# Minibinder mutants against an ArsR family regulator

The target is an ArsR family transcriptional regulator from Bacillota, or possibly one domain of it.

Target sequence: MDAQKEIEQLATDFEQCRKVLIALGDENRQHMILEMMKMKDCYGVRVNDISKKTHLSRPAVSHHLQILKQAGILNMRKEGTKNYYYFDPDQTSFELLINVLQKTIFITSSLSDRSKSSDEE

Starting binder: SPGPLTPEERARLRRELRSLAMQAVSTYNKMMAVGGRSPEAFRLLMKLIKILIELAKVIKKLAQ

Modelled complex:
């Protein structure tokens, strides 16, 4: 029965996309992300600049950046000894998340329609 | 209010979650349709990340 395999695949997809949601769910990381967007440097920003802007320590900034990189939200490039972090969504991770959201929308739309129809006495 | 969500608060958050999910899917599809590394694609990416941040906040509230 392919229905059971589809359920198991959905659960696996959800676990993979959890990394993105968990990475985005921390208040300090959210603040850091929004401040990085305000810096308007699409070529990348360095830990020290983020630390100054957010008032987070350099070790805290580095930790948050690693989490965002591992979640597929950021990437890093080197120029000499300087590390630059920039937004670069991993296609696989984001596609899995978007697929889960699409299924959620479809399921909740169907339940809403059934609720309206079934409210008849 | 402190403590567990009321049914009304939970229903409101579920509606917000659905709205944000629809916005995220729409924004992602537009971003993929534009493609490449254009300024428009980058703008859509920034928009998508902001939507996902709000979605994560709503999910966290619903999980409490």
């Amino acid at each position: 029965m392919d229905a059971q395999k589809e359920i198991e695949q959905l659960a696996t997809d959800f676990e993979q996309c959890r990394k993105v949601l968990i990475a985005l769910g921390d208040e300090n990381r959210q603040h850091m992300i929004l401040e990085m967007m305000k810096m308007k440097d699409c070529y990348g920003v360095r830990v020290n600049d983020i630390s100054k802007k957010t008032h987070l320590s350099r070790p805290a900034v580095s930790h948050h950046l690693q989490i965002l990189k591992q979640a597929g939200i950021l990437n890093m490039r080197k120029e000499g000894t300087k590390n630059y972090y920039y937004f670069d969504p991993d296609q696989t991770s984001f596609e899995l998340l978007i697929n889960v959201l699409q299924k959620t929308i479809f399921i909740t739309s169907s339940l809403s329609d059934r609720s309206k129809s079934s409210d008849e006495e | 209010s402190p403590g567990p969500l009321t049914p009304e608060e939970r229903a409101r958050l579920r509606r917000e979650l659905r709205s944000l999910a629809m916005q995220a899917v729409s924004t992602y599809n537009k971003m993929m349709a534009v493609g490449g590394r254009s300024p428009e694609a980058f703008r859509l990416l920034m928009k998508l990340i902001k939507i996902l941040i709000e979605l994560a906040k709503v999910i966290k509230k619903l999980a409490q």

All structures and changes in binding described here come from prediction, not experiment.

## 1. Y28E+F42E+L45E

With the starting binder as the parent, Y28E+F42E+L45E greatly reduces predicted binding. Binder Y28, on helix 1, hydrogen-bonds to target E95 and lies against I98. Glutamate still touches I98 but puts a like charge beside E95. On helix 2, the new E42 reaches target P89, and E45 meets F87, D88 and P89, bonding to the D88 backbone. Adding acids near an acidic surface probably costs more than these contacts return, so the parent stays.

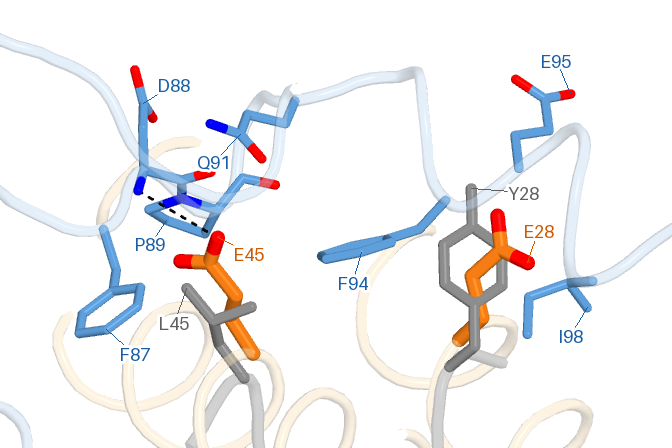
L45E and Y28E near target F87, D88, P89, E95 and I98, with old side chains gray, new ones orange and target residues blue. These views use one predicted model apiece and draw its polar contacts as dashes; some don't hold up in repeat predictions, and the text doesn't count them.

## 2. F42P

F42P is expected to make a weaker binder and is dropped. Neither residue has a persistent contact with the target here, but binder L52 loses touch with target L24. Proline lacks a backbone NH and may disturb helix 2, which would make the effect indirect.

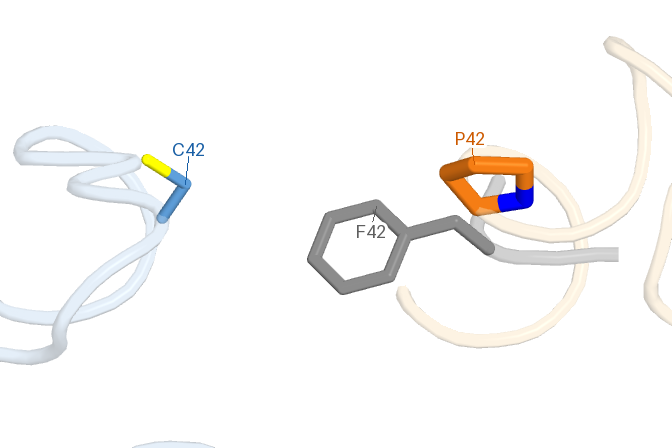
F42P beside target C42.

## 3. Y28I+L48M

The model finds Y28I+L48M much less likely to bind. In the parent, Y28 covers target E95 and I98, and L48 rests on target F94. The mutant docks differently, with both new side chains on target L101. The original pair may help set the binder's orientation, though their roles cannot be separated here.

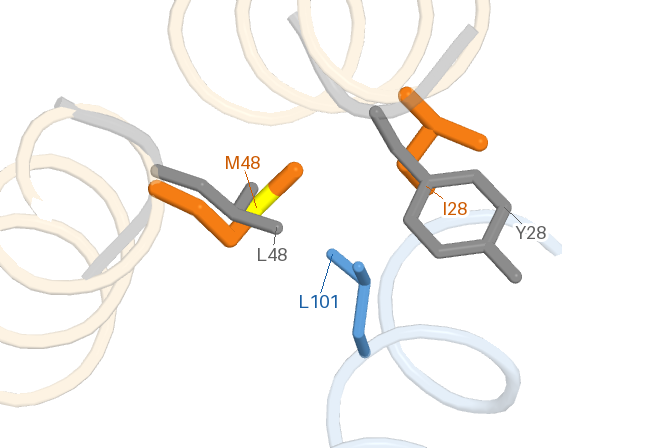
Y28I and L48M near target L101, with the parent superimposed on the new pose.

## 4. L48F+K50E

L48F+K50E is computed to be unfavorable. The ring at binder position 48 keeps target F94 and adds I98, whereas E50 keeps target M37 but gives up lysine's contact with L34. Binder I53 also leaves target L24. Either the added bulk or the shorter, oppositely charged side chain could unsettle helix 2.

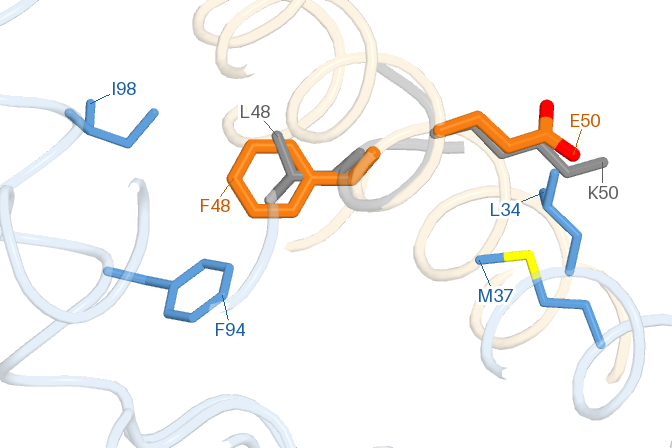
L48F and K50E with target L34, M37, F94 and I98.

## 5. V25L

Predicted binding is reduced by V25L. The valine on helix 1 sits against target Q102, while leucine meets I105 in a different binding arrangement. Both are hydrophobic, so the likely difficulty is fitting the longer side chain into the original site.

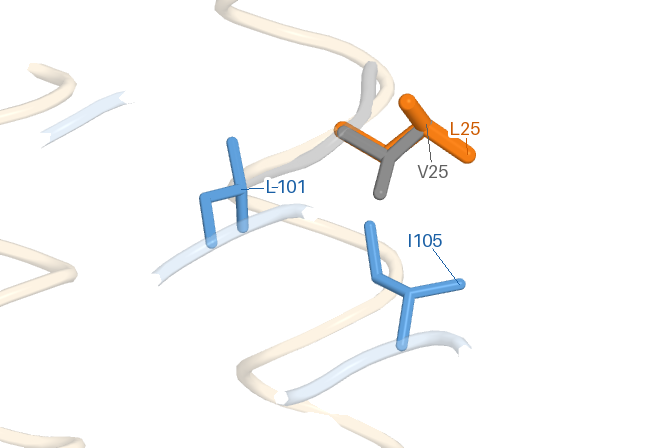
V25L near target L101 and I105, with the parent superimposed on the new pose.

## 6. L17Y

L17Y improves predicted binding, and this mutant becomes the parent. Leucine at this helix 1 position has no lasting partner on the target. Tyrosine lies against target T104 and hydrogen-bonds to it. Threonine offers both a methyl and a hydroxyl, so a long aromatic side chain with a polar tip plausibly suits it.

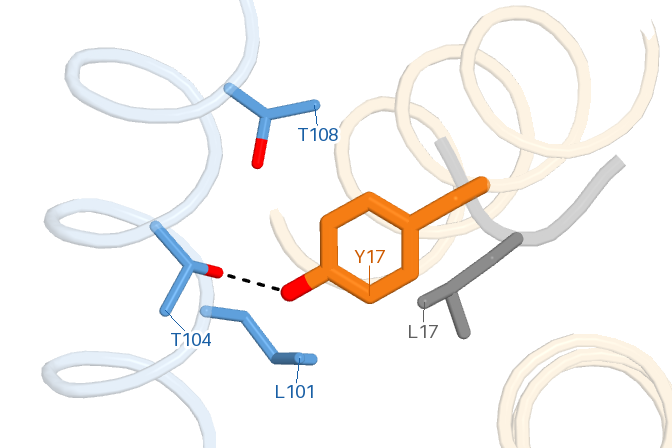
L17Y with target L101, T104 and T108.

## 7. R18H+K60E

R18H+K60E is expected to be a much weaker binder than the new parent. Binder R18 stretches along target T108 and S109 to hydrogen-bond with S112, but the shorter histidine contacts I105 instead. On helix 2, E60 loses lysine's glancing contact with target G25. Binder Y17 gains target L101, yet contacts with I33 and Q30 and the bond to E95 disappear. Lost reach and lost positive charge may both contribute.

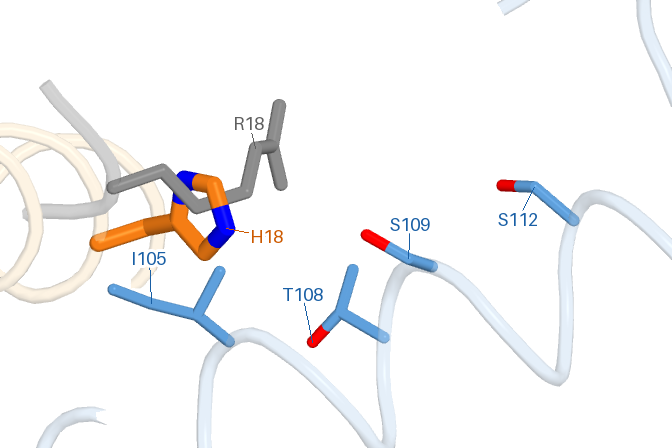
R18H with target I105, T108, S109 and S112.

## 8. Y17I+L48M+L52R

Y17I+L48M+L52R is far less likely to bind, by the model. The mutant cannot be placed reliably on the target, so only the parent's contacts can guide us. It removes the tyrosine that bonds to target T104, changes a partner of F94, and puts a charge where binder L52 meets target L24, F94 and L97. Burying arginine there is a likely cost, though not one tested alone.

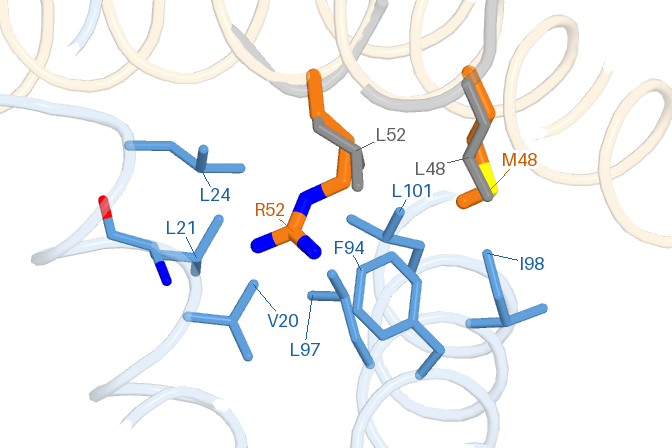
L52R and L48M, overlaid on the parent's pose, near target L24, F94, L97 and I98.

## 9. L52Q

On its own, L52Q sharply reduces predicted binding. Glutamine trades leucine's packing against target L24, F94 and L97 for a hydrogen bond to the L97 backbone. The binder shifts, taking its V25 off target I98 and its Y28 off target E95. An amide appears to be a poor substitute for hydrocarbon in this nonpolar patch.

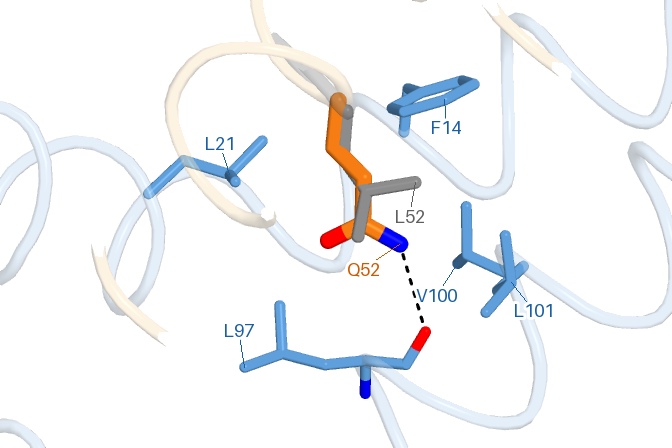
L52Q near target L21, L97 and L101, with the parent superimposed on the new pose.

## 10. E8Q+M22I+R37M

The combination E8Q+M22I+R37M is computed to be unfavorable. Binder positions 8 and 37 make no consistent target contact before or after. Binder M22 lies against target I105, which the shorter, branched isoleucine only grazes. The binder also loses R18's packing with T108, Y28's bond to E95 and L52's contact with F94. M22I is the most direct suspect, but the other mutations may act indirectly.

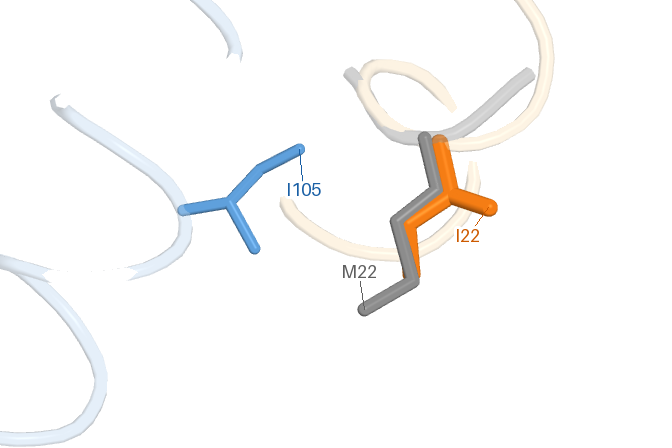
M22I beside target I105.

## 11. L45G

A much weaker binder is expected from L45G. Leucine covers F87 and P89 in a target loop, and glycine has no side chain to do so. Binder M31 picks up P89, but the bond to target E95 and the contact with Q30 are lost. The mutation probably leaves a gap and may also loosen helix 2.

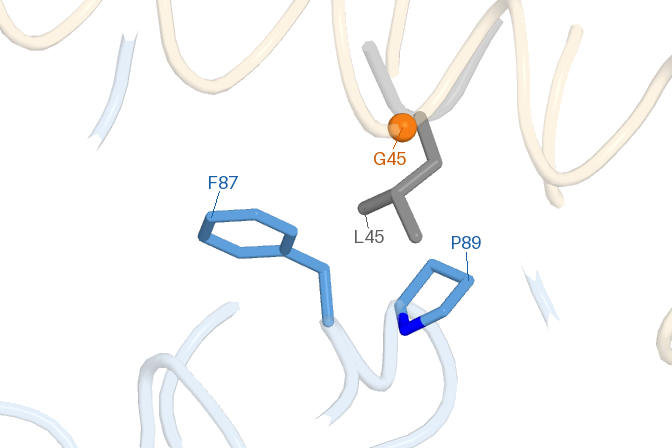
L45G with target F87 and P89.

## 12. L52Q+K60N

Predicted binding falls with L52Q+K60N. Binder Q52 stays on target F94 and L97 but loses L24, while N60, like lysine, just brushes target G25. Contacts grow around target D88 and P89, as those with Q30 and I33 and the bond to E95 go. The penalty is smaller than for L52Q alone, for reasons the contacts at position 60 do not reveal, but a polar residue again seems ill suited to position 52.

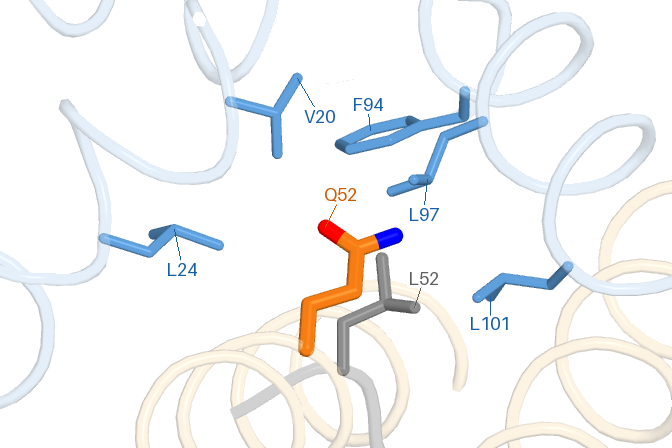
L52Q among target V20, L24, F94, L97 and L101.

## 13. A24M

A24M is computed to be strongly unfavorable, so the L17Y mutant remains the parent. The alanine on helix 1 only skims target I98 and L101. Methionine reaches L101, T104 and I105, but the binder moves, and its R18, A21 and M22 lose their packing with target T108, L101 and I105, respectively. The larger side chain seems to act as a wedge where the helices approach closely.

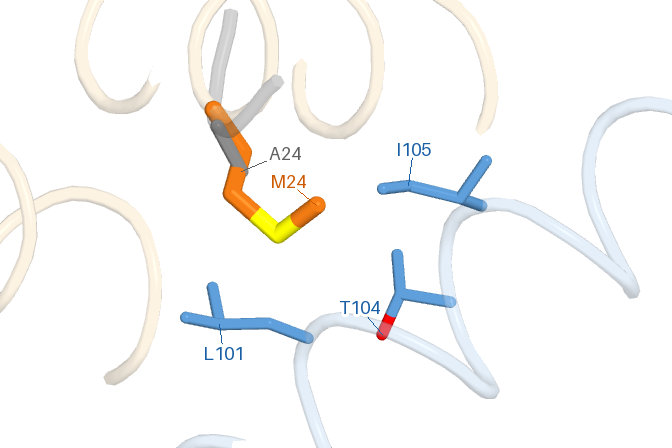
A24M near target L101, T104 and I105, with the parent superimposed on the new pose.

## 14. L52F+A56V

L52F+A56V is expected to be a stronger binder and is carried forward. Binder F52 retains target L24, F94 and L97 and adds I98. A turn along helix 2, V56 keeps alanine's contact with target L24 and adds L21. Fuller coverage of this hydrophobic surface may explain the gain, though either mutation could be responsible.

Elsewhere, binder Y17, M31 and R37 gain target L101, P89 and D88, respectively. Binder V25 leaves I98, K57 leaves Q30, and Y28 loses its bond to E95, which therefore looks dispensable.

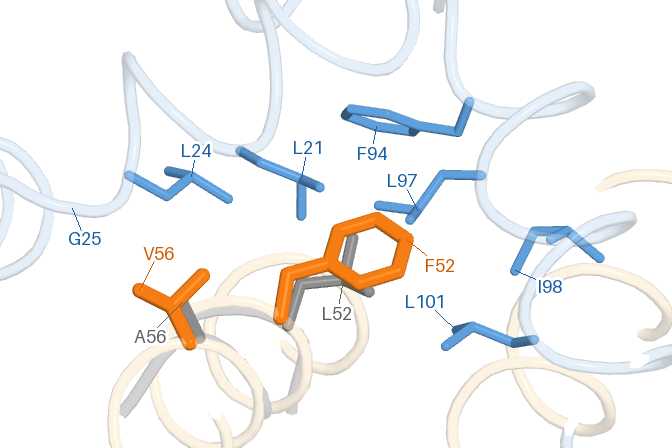
L52F and A56V with target L21, L24, F94, L97 and I98.

## 15. R14I+M46H+F52L

R14I+M46H+F52L is more likely to bind, by the model, and becomes the parent. Binder position 14 stays out of steady contact, H46 keeps target M37 but loses methionine's contact with F87, and the restored L52 gives up target I98. Binder R37 also packs less against target D88. None of this explains the gain.

A possible source is binder R18, which now hydrogen-bonds to target T108 and the I105 backbone and lies against S109. It sits a turn from position 14, so removing a neighboring positive charge might help it settle, but no mutant isolates that effect.

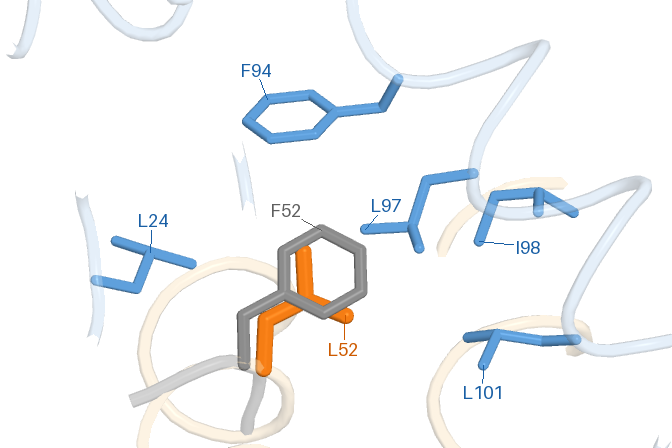
F52L with target L24, F94, L97, I98 and L101.

## 16. A11L+R15V+A21I

With A11L+R15V+A21I, predicted binding is reduced and the parent is kept. Binder positions 11 and 15 do not engage the target in either form. Binder I21 adds target L101 to alanine's contact with I105, so the contacts alone do not account for the loss. Crowding is possible, as is a less stable helix 1 from the added β-branched residues.

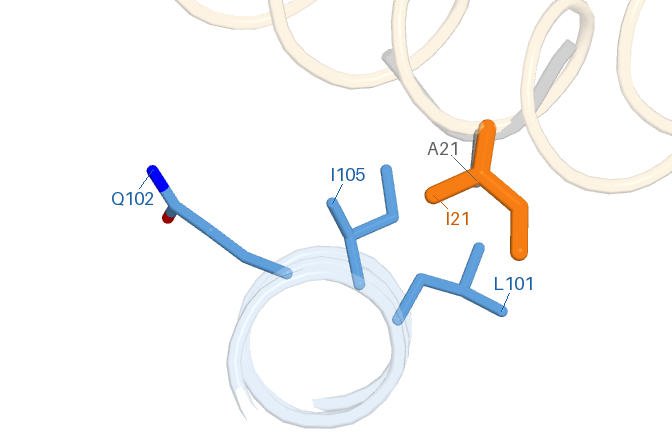
A21I with target L101, Q102 and I105.

## The best design and what the predictions favor

Mutant 15 ranks best overall. It differs from the start by R14I+L17Y+M46H+A56V, and its predicted binding is greatly improved, with a confidently modelled interface.

Final binder: SPGPLTPEERARLIREYRSLAMQAVSTYNKMMAVGGRSPEAFRLLHKLIKILIELVKVIKKLAQ

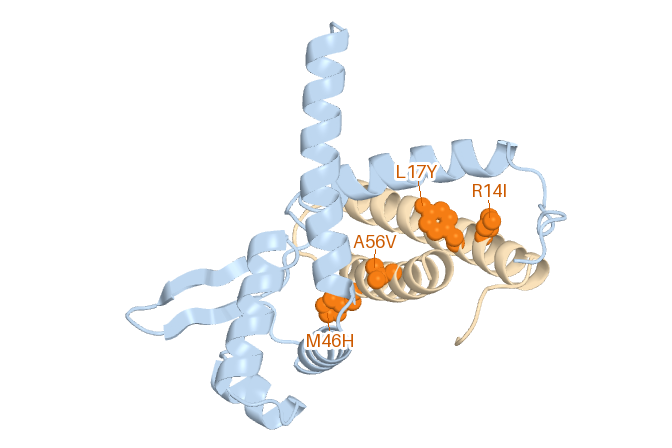
The final complex, with the target pale blue, the binder pale orange and the side chains that differ from the start as orange spheres.

The predictions favor a hydrophobic face on binder helix 2. Its L45 covers the target loop from F87 to P89, its L48, I49 and L52 surround target F94, and its I53 and V56 meet target L24, with V56 extending to L21. Position 52 accommodates leucine or phenylalanine, whereas every mutant with glutamine or arginine there fares worse.

On helix 1, they favor long side chains that combine packing with hydrogen bonding: tyrosine at 17 for target T104, the only improvement traced to a single mutation, and arginine at 18 for target T108. Binder M22 and Y28 supply packing against target I105 and I98, respectively. Between these larger residues, compact side chains are preferred at 24 and 25, and perhaps at 21.

The predictions argue against extra bulk at those close positions, proline at 42, glycine at 45, polar residues at 52, and a cluster of acids facing target D88 and E95. Added contacts appear to help only when the rest of the binder can stay seated.